# Antibody recognition of D-aminoacyl-tRNA deacylase

An aspartate sits in a surface loop of D-aminoacyl-tRNA deacylase from *Stutzerimonas stutzeri*, offering its carboxylate to hydrogen-bond donors. Around it lie arginine-bearing strands and a glycine-containing loop with accessible backbone. An antibody Fv is modelled against this site. All structures and binding effects here are computed, not measured.

Target: MKGLIQRVRHARVEVAGEIVGAIDQGLLVLVGVEREDDQARADKLLHKLLNYRVFGDEQGKMNRSLKDIGGGLLLVSQFTLAADTRSGLRPSFSSAAPPAHGEALYDYLLARARDQHPEVACGRFGAEMQVHLVNDGPVTFLLES

Starting Fv: VH: QVQLQESGPGLVKPSETLSLTCTVSGFSVNKNNWHWVRQAPGKGLEWLGVILASGGTKYNTPFTSRLTISVDTSKNQFSLKLSSVTAADTAVYYCARLSHVALDHWGQGTLVTVSS VL: EIVLTQSPDFQSVTPKEKVTITCRASQSDDLIVHWYQQKPDQSPKLLIKHTTILESGIPSRFSGSGSGTDFTLTINSLEAEDAATYYCQQSEYQRPTFGQGTKLEIK

Backbone model:
């Protein structure tokens, strides 16, 4: 399971002009569910999302996690993240989960995140979304489980 | 429903420690970020600090040497201790919960007067 | 530290009028502000979150707008119950600061 994380000053997701999820300081995560993903892989990704050290300490070094700063976690489904882009000029989606499987694991990830972290927001699965963010740094990682 | 209630002495002598407790109902104290905010009579709101669900704390710069925020999970409470108080610490003290991006739940507030 | 300056500090208002309160940040760029209402002897109440989102149960006569360093709370048709003090707040780097407040009184 792939999570493209961006460290943000703030972020929000709009659908048809309506804000459906928003955070202040934290992580915006684009989540790509792959065909062979399961709940165990979702749990491993979540552990990384909450504990990966990308926030500055008192000396400006990236020694703090999302949990350490109490920041927001904004989870946005992004099936194109599961694409194979290594060959040609067209993406391959053979590794992407079917929509029903992708939604089930996205919902599982979201529920598990809400159990473990106080500030969790989300997009709308399958919708056309406008994602607004200010990347703080910039700092961006592709996390994989 | 989340409900917050401040409690503690309404009168504290100068140089002593102000001690307040916020009792939380409807939610687990160790699963949220909890704030203290105060308001001197006739003045605006002043943020004091936060205790995170992780147990970490952040204090507003003027208070870093005097302020302690802690959690008691067995009583579902969090607490404020402000040492070496003066008349300038006379205020209404609020406990509050951060939800999503804003302070969406506030206690009723408790007036603490610092006087001889 | 980010200082929030509200304008005006005080305004005497007539019911049914449109009221505008401004909040200016000391530092520029993409801030997010929240707005609170505080009636006499009451705790603050969240009105607007994330600059423009109306909190559940807040009347639609309230709206928020702005970007960068300049933000506005608007009450389109003032009601007598809207007499209160209003605060803007930002929490960049999770260190909240509040504006000094704007007090509205009914004429």
């Amino acid at each position: 399971m792939k999570g493209l994380i961006q460290r943000v000053r703030h972020a929000r997701v709009e659908v048809a002009g309506e804000i459906v999820g928003a955070i202040d300081q934290g992580l915006l995560v684009l989540v790509g569910v792959e065909r062979e993903d399961d709940q165990a892989r979702a749990d491993k990704l979540l552990h990384k999302l909450l504990n990966y050290r990308v926030f500055g300490d008192e000396q400006g070094k990236m020694n703090r996690s999302l949990k350490d700063i109490g920041g927001g976690l904004l989870l946005v489904s992004q099936f194109t993240l599961a694409a194979d882009t290594r060959s040609g000029l067209r993406p391959s989606f053979s590794s992407a989960a079917p929509p029903a499987h992708g939604e089930a694991l996205y919902d599982y990830l979201l529920a598990r995140a809400r159990d473990q972290h106080p500030e969790v927001a989300c997009g709308r699965f399958g919708a056309e979304m406008q994602v607004h963010l200010v990347n703080d740094g910039p700092v961006t990682f592709l996390l994989e489980s | 429903q989340v409900q917050l209630q401040e409690s503690g002495p309404g009168l504290v002598k100068p140089s002593e420690t102000l001690s307040l407790t916020c009792t939380v109902s409807g939610f687990s104290v160790n699963k949220n970020n909890w704030h203290w905010v105060r308001q001197a009579p006739g003045k605006g709101l002043e943020w004091l600090g936060v205790i995170l669900a992780s147990g970490g704390t952040k204090y507003n710069t003027p208070f870093t040497s005097r302020l302690t925020i802690s959690v008691d999970t067995s009583k579902n409470q969090f607490s404020l201790k402000l040492s070496s108080v003066t008349a300038a610490d006379t205020a209404v003290y609020y406990c509050a919960r951060l939800s999503h991006v804003a302070l969406d739940h506030w206690g009723q507030g408790t007036l603490v007067t610092v006087s001889s | 530290e980010i200082v929030l300056t509200q304008s005006p500090d005080f305004q005497s208002v007539t019911p049914k009028e449109k009221v505008t309160i401004t909040c200016r940040a000391s530092q520029s760029d993409d801030l997010i502000v929240h707005w609170y209402q505080q009636k006499p002897d009451q705790s603050p109440k969240l009105l607007i979150k994330h600059t423009t989102i109306l909190e559940s149960g807040i009347p639609s006569r309230f709206s928020g707008s702005g970007s960068g360093t300049d933000f506005t709370l608007t009450i389109n048709s003032l009601e007598a119950e809207d007499a209160a003090t209003y605060y803007c707040q930002q929490s960049e780097y999770q260190r909240p600061t509040f504006g000094q407040g704007t007090k509205l009184e009914i004429k």

Heavy- and light-chain residues carry the prefixes H: and L:, and target residues carry none. Numbering runs sequentially along each chain. The parent is the best design so far.

Initially, the aspartate, Asp24, hydrogen-bonds to L:His34 and L:Ser91. Arg9 pairs with L:Asp29 and L:Glu92, while CDR-H2 lies against Lys67, Ile69, Gly70 and Pro118.

## H:Leu52→Lys, L:Asp30→Val, L:Ile32→Glu

The predicted effect on binding, judged against the parent, is a large reduction. In the parent, H:Leu52 covers Ile69 and Gly70, while in CDR-L1, L:Asp30 meets His10 and Val134, and L:Ile32 rests on His10. The mutant cannot be placed reliably. Putting charges at nonpolar contacts may be the cost.

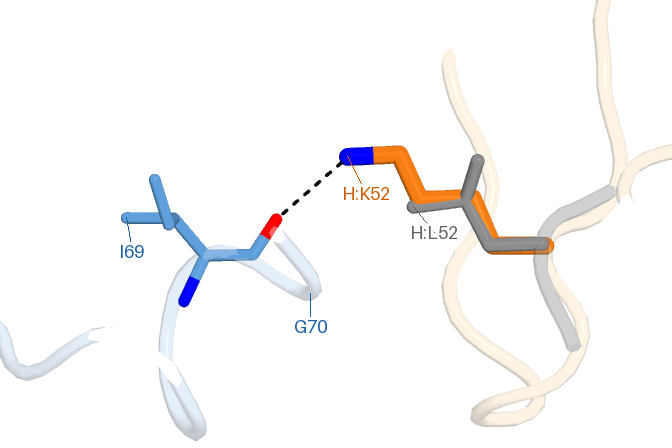
H:Leu52→Lys with Ile69 and Gly70, showing the old side chain in gray, the new in orange and the target in blue. The close-ups each come from a single predicted structure, whose polar contacts are dashed; the text counts only contacts that most of the models share.

## H:His100→Gln, L:Ile32→Leu, L:Glu92→Leu

This mutant is predicted to bind about as well as the parent, which is retained. H:Gln100 in CDR-H3 keeps the hydrogen bond to Glu119, made through its backbone. L:Leu32 moves from His10 to Arg12. L:Leu92 trades the Arg9 salt bridge for packing and a backbone bond to Asp24, perhaps an even exchange.

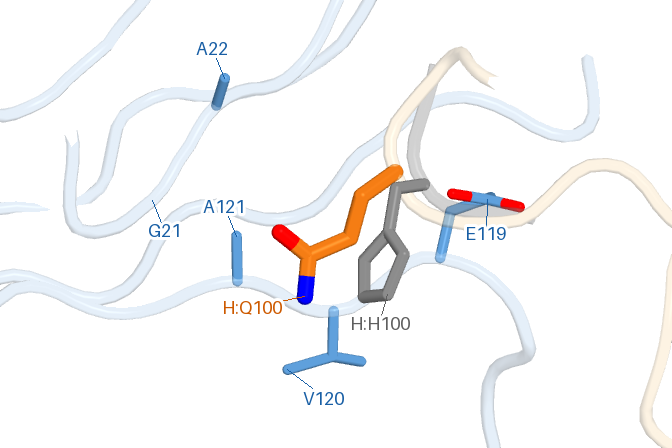
H:His100→Gln with Ala22, Glu119 and Val120.

## H:Ser54→Asn, L:Leu31→Tyr, L:Gln94→Asn

For complex formation, the computed consequence is little difference, so the parent stays. In a shifted pose, H:Asn54 bonds to the backbone of Asp68 as well as Lys67, and L:Tyr31 engages His10 and Ile23. L:Asn94 in CDR-L3 leaves the Ile69 and Gly70 backbone for Asp24. Gains and losses apparently cancel.

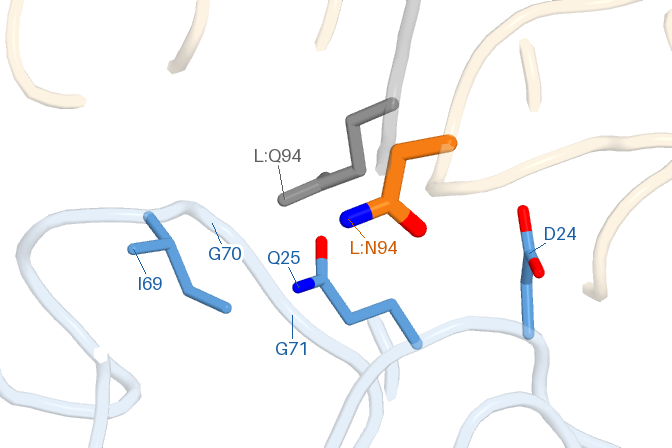
L:Gln94→Asn with Asp24, Gln25, Ile69 and Gly70.

## H:Ser54→Ala, H:Ser99→Asn, L:His50→Asp

The effect on modelled binding is a steep reduction, with no dependable pose. Alanine lacks the hydroxyl that H:Ser54 offers the Lys67 backbone, and aspartate puts a charge where L:His50 of CDR-L2 lies against Arg12 and Ala22. Either could matter, whereas H:Ser99 only grazes Glu119 in the parent.

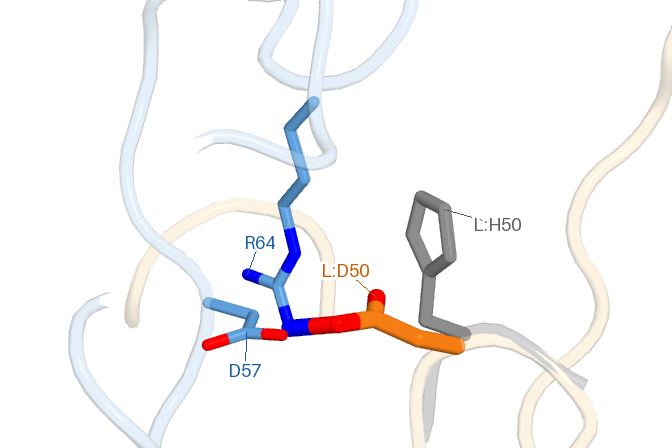
L:His50→Asp with Asp57 and Arg64.

## H:His100→Gln, L:Ile32→Leu, L:Thr52→Ser

Built from the same parent, this mutant is the weaker predicted binder. H:Gln100 again holds Glu119, but L:Leu32 leaves His10 for Ile19, and L:Ser52 loses a marginal touch on Ile19. The cost may be indirect, since L:Asp30 loses its bond to His10 and L:Ile53 its packing against Ile19.

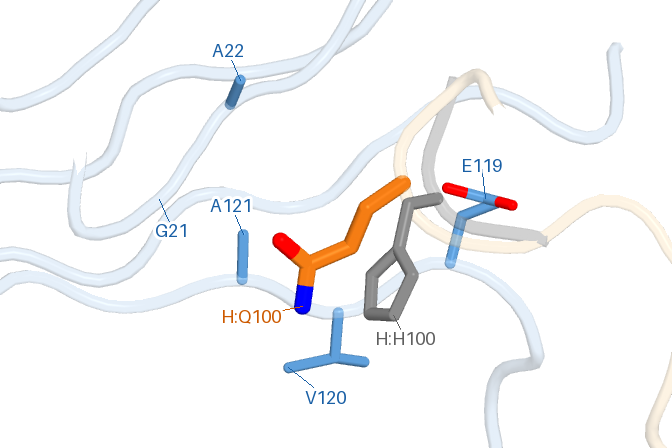
H:His100→Gln with Gly21, Ala22 and Glu119.

## H:Val101→Tyr, L:Glu92→Asp, L:Gln94→Val

The expected consequence is a large loss of binding. Without a credible pose, the reasons are conjecture. Tyrosine may crowd Ile23 and Asp24 where H:Val101 fits, the shorter aspartate may miss Arg9, and valine has no side-chain amide to offer the Ile69 and Gly70 backbone.

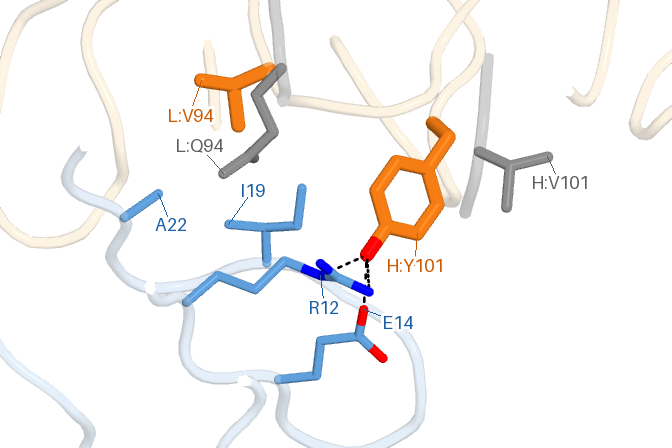
H:Val101→Tyr and L:Gln94→Val with Arg12, Glu14, Ile19 and Ala22.

## H:Ser54→Asn, H:Val101→Thr, L:Ser91→Asn

The predicted effect on binding is an improvement, and this mutant becomes the parent. H:Asn54 still bonds to the Lys67 backbone, H:Thr101 lies against Ile23 and Asp24, and L:Asn91 bonds to Asp24. Threonine keeps valine's branched shape while adding polarity, which may suit the nearby carboxylate. L:Gln94 releases Gly70, but L:Tyr93 gains contact with Gln25 and a hydrogen bond to Asp136. No single mutation can be credited.

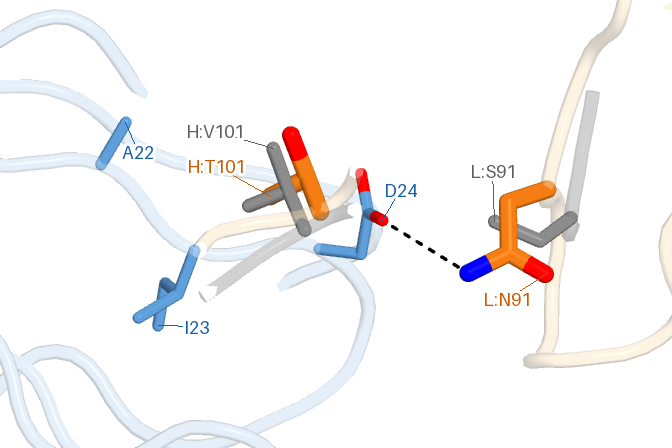
H:Val101→Thr and L:Ser91→Asn with Ala22, Ile23 and Asp24.

## H:Ala53→Phe, H:His100→Gln, L:Gln94→Asn

Built from the new parent, this mutant is predicted to be much the weaker binder. H:Phe53 adds His117 to its Pro118 contact, and H:Gln100 keeps Glu119, while L:Asn94 holds Gln25 but releases Ile69. The pose shifts, pulling H:Asn33 off Gly70 and H:Leu52 off Ile69 and Gly70. Losing that stretch plausibly outweighs the added packing.

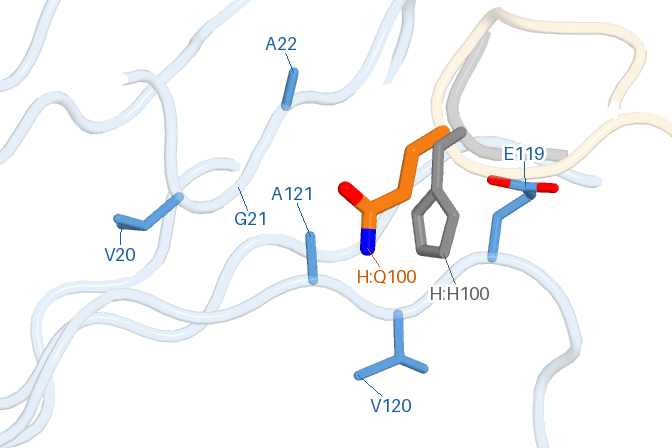
H:His100→Gln with Val20, Ala22 and Glu119.

## H:Ala53→Phe, L:Leu31→Gly, L:Gln94→Asn

For complex formation, the computed consequence is a gain, and all three mutations are carried forward. H:Phe53 spreads from Pro118 onto Lys67 and His117, and L:Asn94 leaves Ile69 to settle against Gln25. L:Gly31, like the leucine, scarcely meets the target, but its flexibility may help L:Asp30 form a new salt bridge with Arg12. The preceding mutant shares H:Phe53 and L:Asn94, so the difference lies in adding L:Gly31, keeping H:His100, or both.

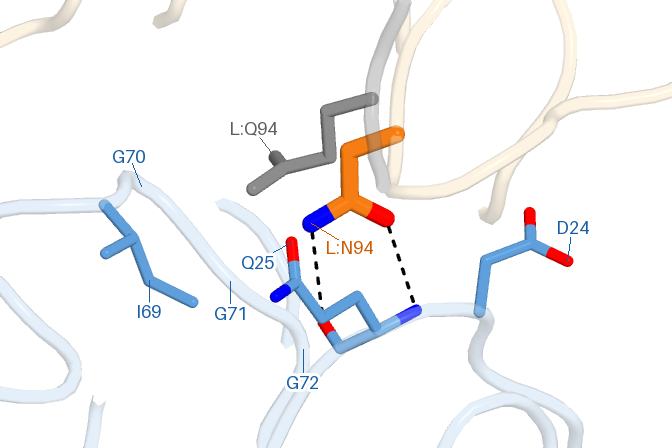
L:Gln94→Asn with Asp24, Gln25 and Ile69.

## H:Phe53→Thr, L:Asp30→Ser, L:Asn94→Thr

The effect on predicted binding is roughly neutral, and the parent stands. H:Thr53 only brushes Pro118, L:Ser30 exchanges Arg12 for a backbone bond to His10, and L:Thr94 moves from Gln25 to Glu119. Because the Fv adopts a different pose, this says little about tolerance in the parent's arrangement.

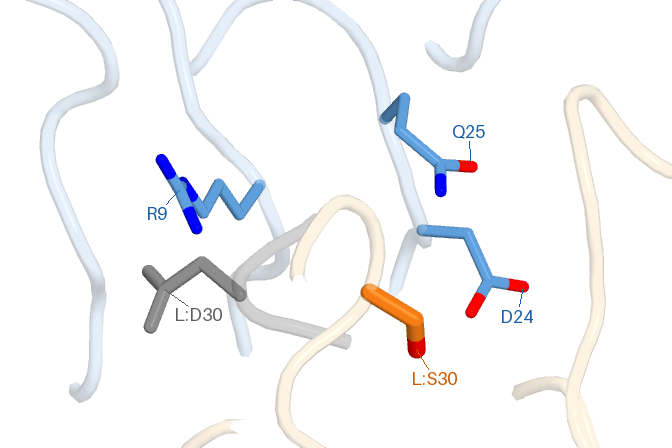
L:Asp30→Ser with Arg9, Asp24 and Gln25.

## H:Leu98→Asn, H:His100→Lys, L:His50→Leu

This mutant is modelled as a far weaker binder, and its placement is uncertain. In the parent, H:Leu98 skims Glu119, H:His100 bonds to it, and L:His50 covers Ile19 and Ala22. Leucine may replace the flat ring poorly, and a lysine near Glu119 guarantees no useful salt bridge.

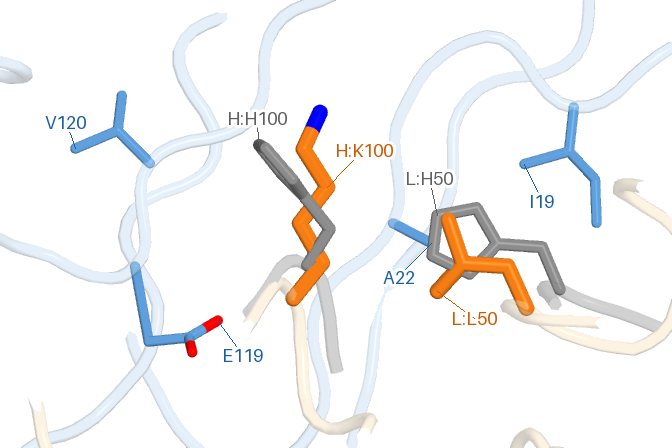
L:His50→Leu and H:His100→Lys with Ile19, Ala22 and Glu119.

## H:Leu52→Tyr, H:Ser99→His, L:Asp30→Ile

The computed consequence for binding is a loss. H:Tyr52 leaves Ile69 and Gly70 for Pro118, and its bulk may drive the shift that strips H:Phe53 from Lys67, His117 and Pro118. L:Ile30 forfeits the Arg12 salt bridge, and neither it nor H:His99 finds a lasting partner.

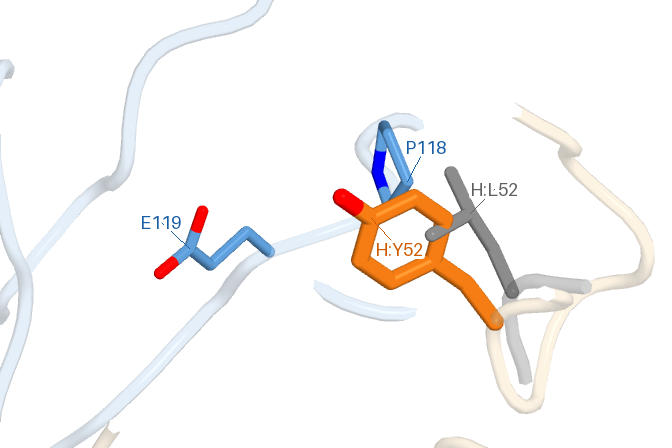
H:Leu52→Tyr with Pro118 and Glu119.

## H:Asn54→Trp, L:Asn91→Leu, L:Asn94→Gly

The predicted effect on binding is probably a reduction. H:Trp54 keeps the Lys67 bond and adds packing there and on Asp68. However, L:Leu91 touches Asp24 without hydrogen-bonding, L:Gly94 abandons Gln25, and L:Tyr93 loses Asp136. New backbone bonds to Asp24 from L:Tyr93 and L:Gly94 seem insufficient to compensate.

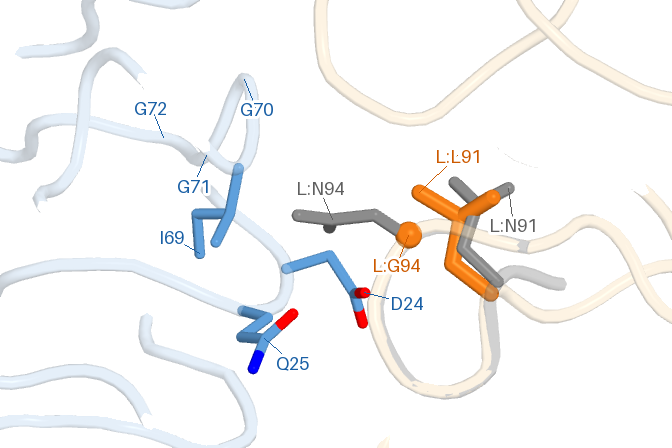
L:Asn94→Gly and L:Asn91→Leu with Asp24 and Gln25.

## H:Leu52→Gln, H:Phe53→Trp, H:Asn54→Ser

This CDR-H2 mutant is expected to bind far more weakly than the parent, and no convincing complex emerges. Serine bonds to the Lys67 backbone in the starting Fv, so suspicion falls more on polar glutamine against Ile69, or on the larger indole near His117 and Pro118.

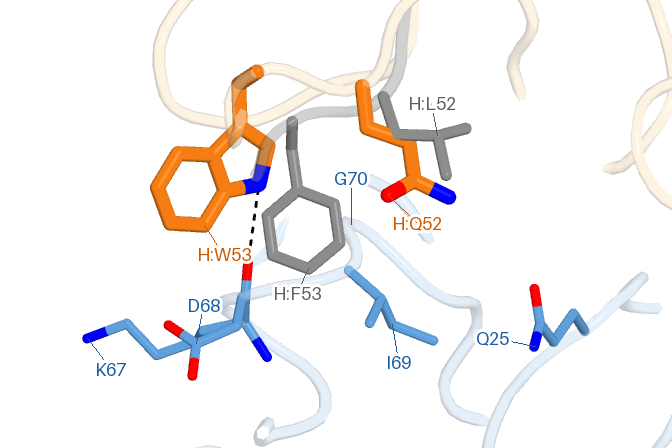
H:Phe53→Trp and H:Leu52→Gln with Lys67, Ile69 and Gly70.

## H:His100→Lys, H:Thr101→Arg, L:Asn94→Lys

For complex formation, the modelled consequence is a severe loss, leaving the pose unresolved. The parent's residues meet Glu119, Ile23, Asp24 and Gln25 through backbone bonds and close packing. Although this patch is acidic, long cationic side chains may not fit it.

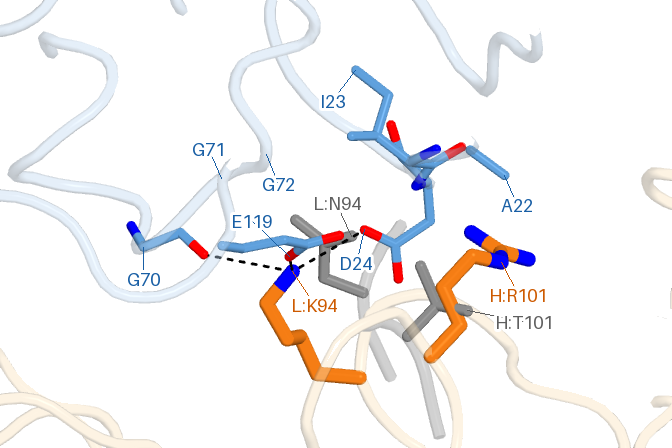
L:Asn94→Lys and H:Thr101→Arg with Ile23, Asp24 and Glu119.

## H:Asn32→Phe, H:Asn33→His, L:Ile53→Leu

The effect on computed binding is an improvement, and these mutations are kept. In CDR-H1, H:His33 packs against Gly70 and Pro118 and bonds to the Gly70 backbone, whereas the parent's asparagine hardly reaches either. H:Lys31 gains a bond to the Asp115 backbone. H:Phe32 stays peripheral and L:Leu53 makes no stable contact, so histidine is the likeliest contributor, though it is never tested alone.

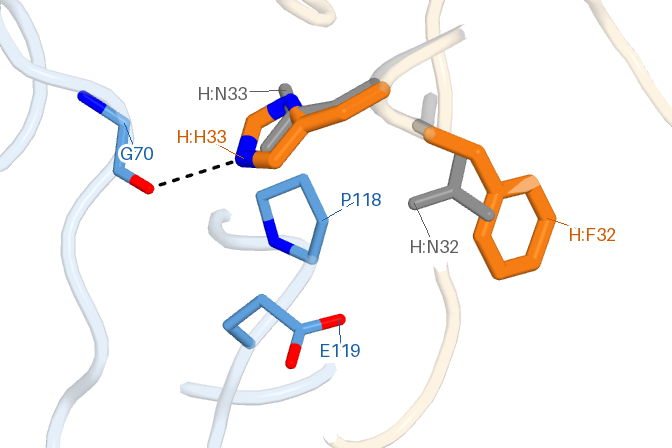
H:Asn33→His and H:Asn32→Phe with Gly70, Pro118 and Glu119.

## The resulting Fv and what the site favors

This last mutant is the best overall, with predicted binding far better than that of the starting Fv and a confidently modelled interface.

Final Fv: VH: QVQLQESGPGLVKPSETLSLTCTVSGFSVNKFHWHWVRQAPGKGLEWLGVILFNGGTKYNTPFTSRLTISVDTSKNQFSLKLSSVTAADTAVYYCARLSHTALDHWGQGTLVTVSS VL: EIVLTQSPDFQSVTPKEKVTITCRASQSDDGIVHWYQQKPDQSPKLLIKHTTLLESGIPSRFSGSGSGTDFTLTINSLEAEDAATYYCQQNEYNRPTFGQGTKLEIK

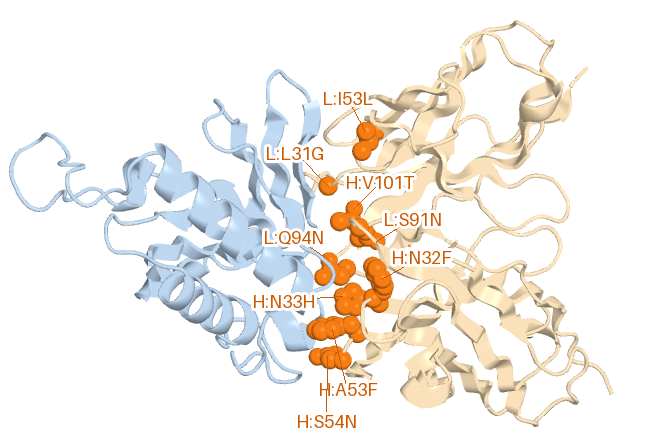
The final complex, with the target pale blue, the binder pale orange and side chains that differ from the start as orange spheres.

Around Asp24 and Gln25, the predictions favor compact polar residues: L:Asn91 as a hydrogen-bond partner for the carboxylate, with H:Thr101 and L:Asn94 packed nearby and L:Tyr93 extending to Asp136. Across Lys67, Ile69, Gly70 and Pro118, they favor aliphatic H:Leu52, aromatic H:Phe53, and partners for the target's backbone in H:His33 and H:Asn54. On the strands, they favor acidic L:Asp29 and L:Asp30 opposite Arg9 and Arg12, and the ring of L:His50 over Ile19 and Ala22. Glu119 is held by the backbone of CDR-H3.

The predictions disfavor mutants that replace H:Leu52 or L:His50, put a hydrophobic residue in place of L:Asp30, enlarge H:Thr101, or add lysine or arginine to CDR-H3. Because the mutations come in groups, each preference is an inference that depends on neighboring residues and on the pose.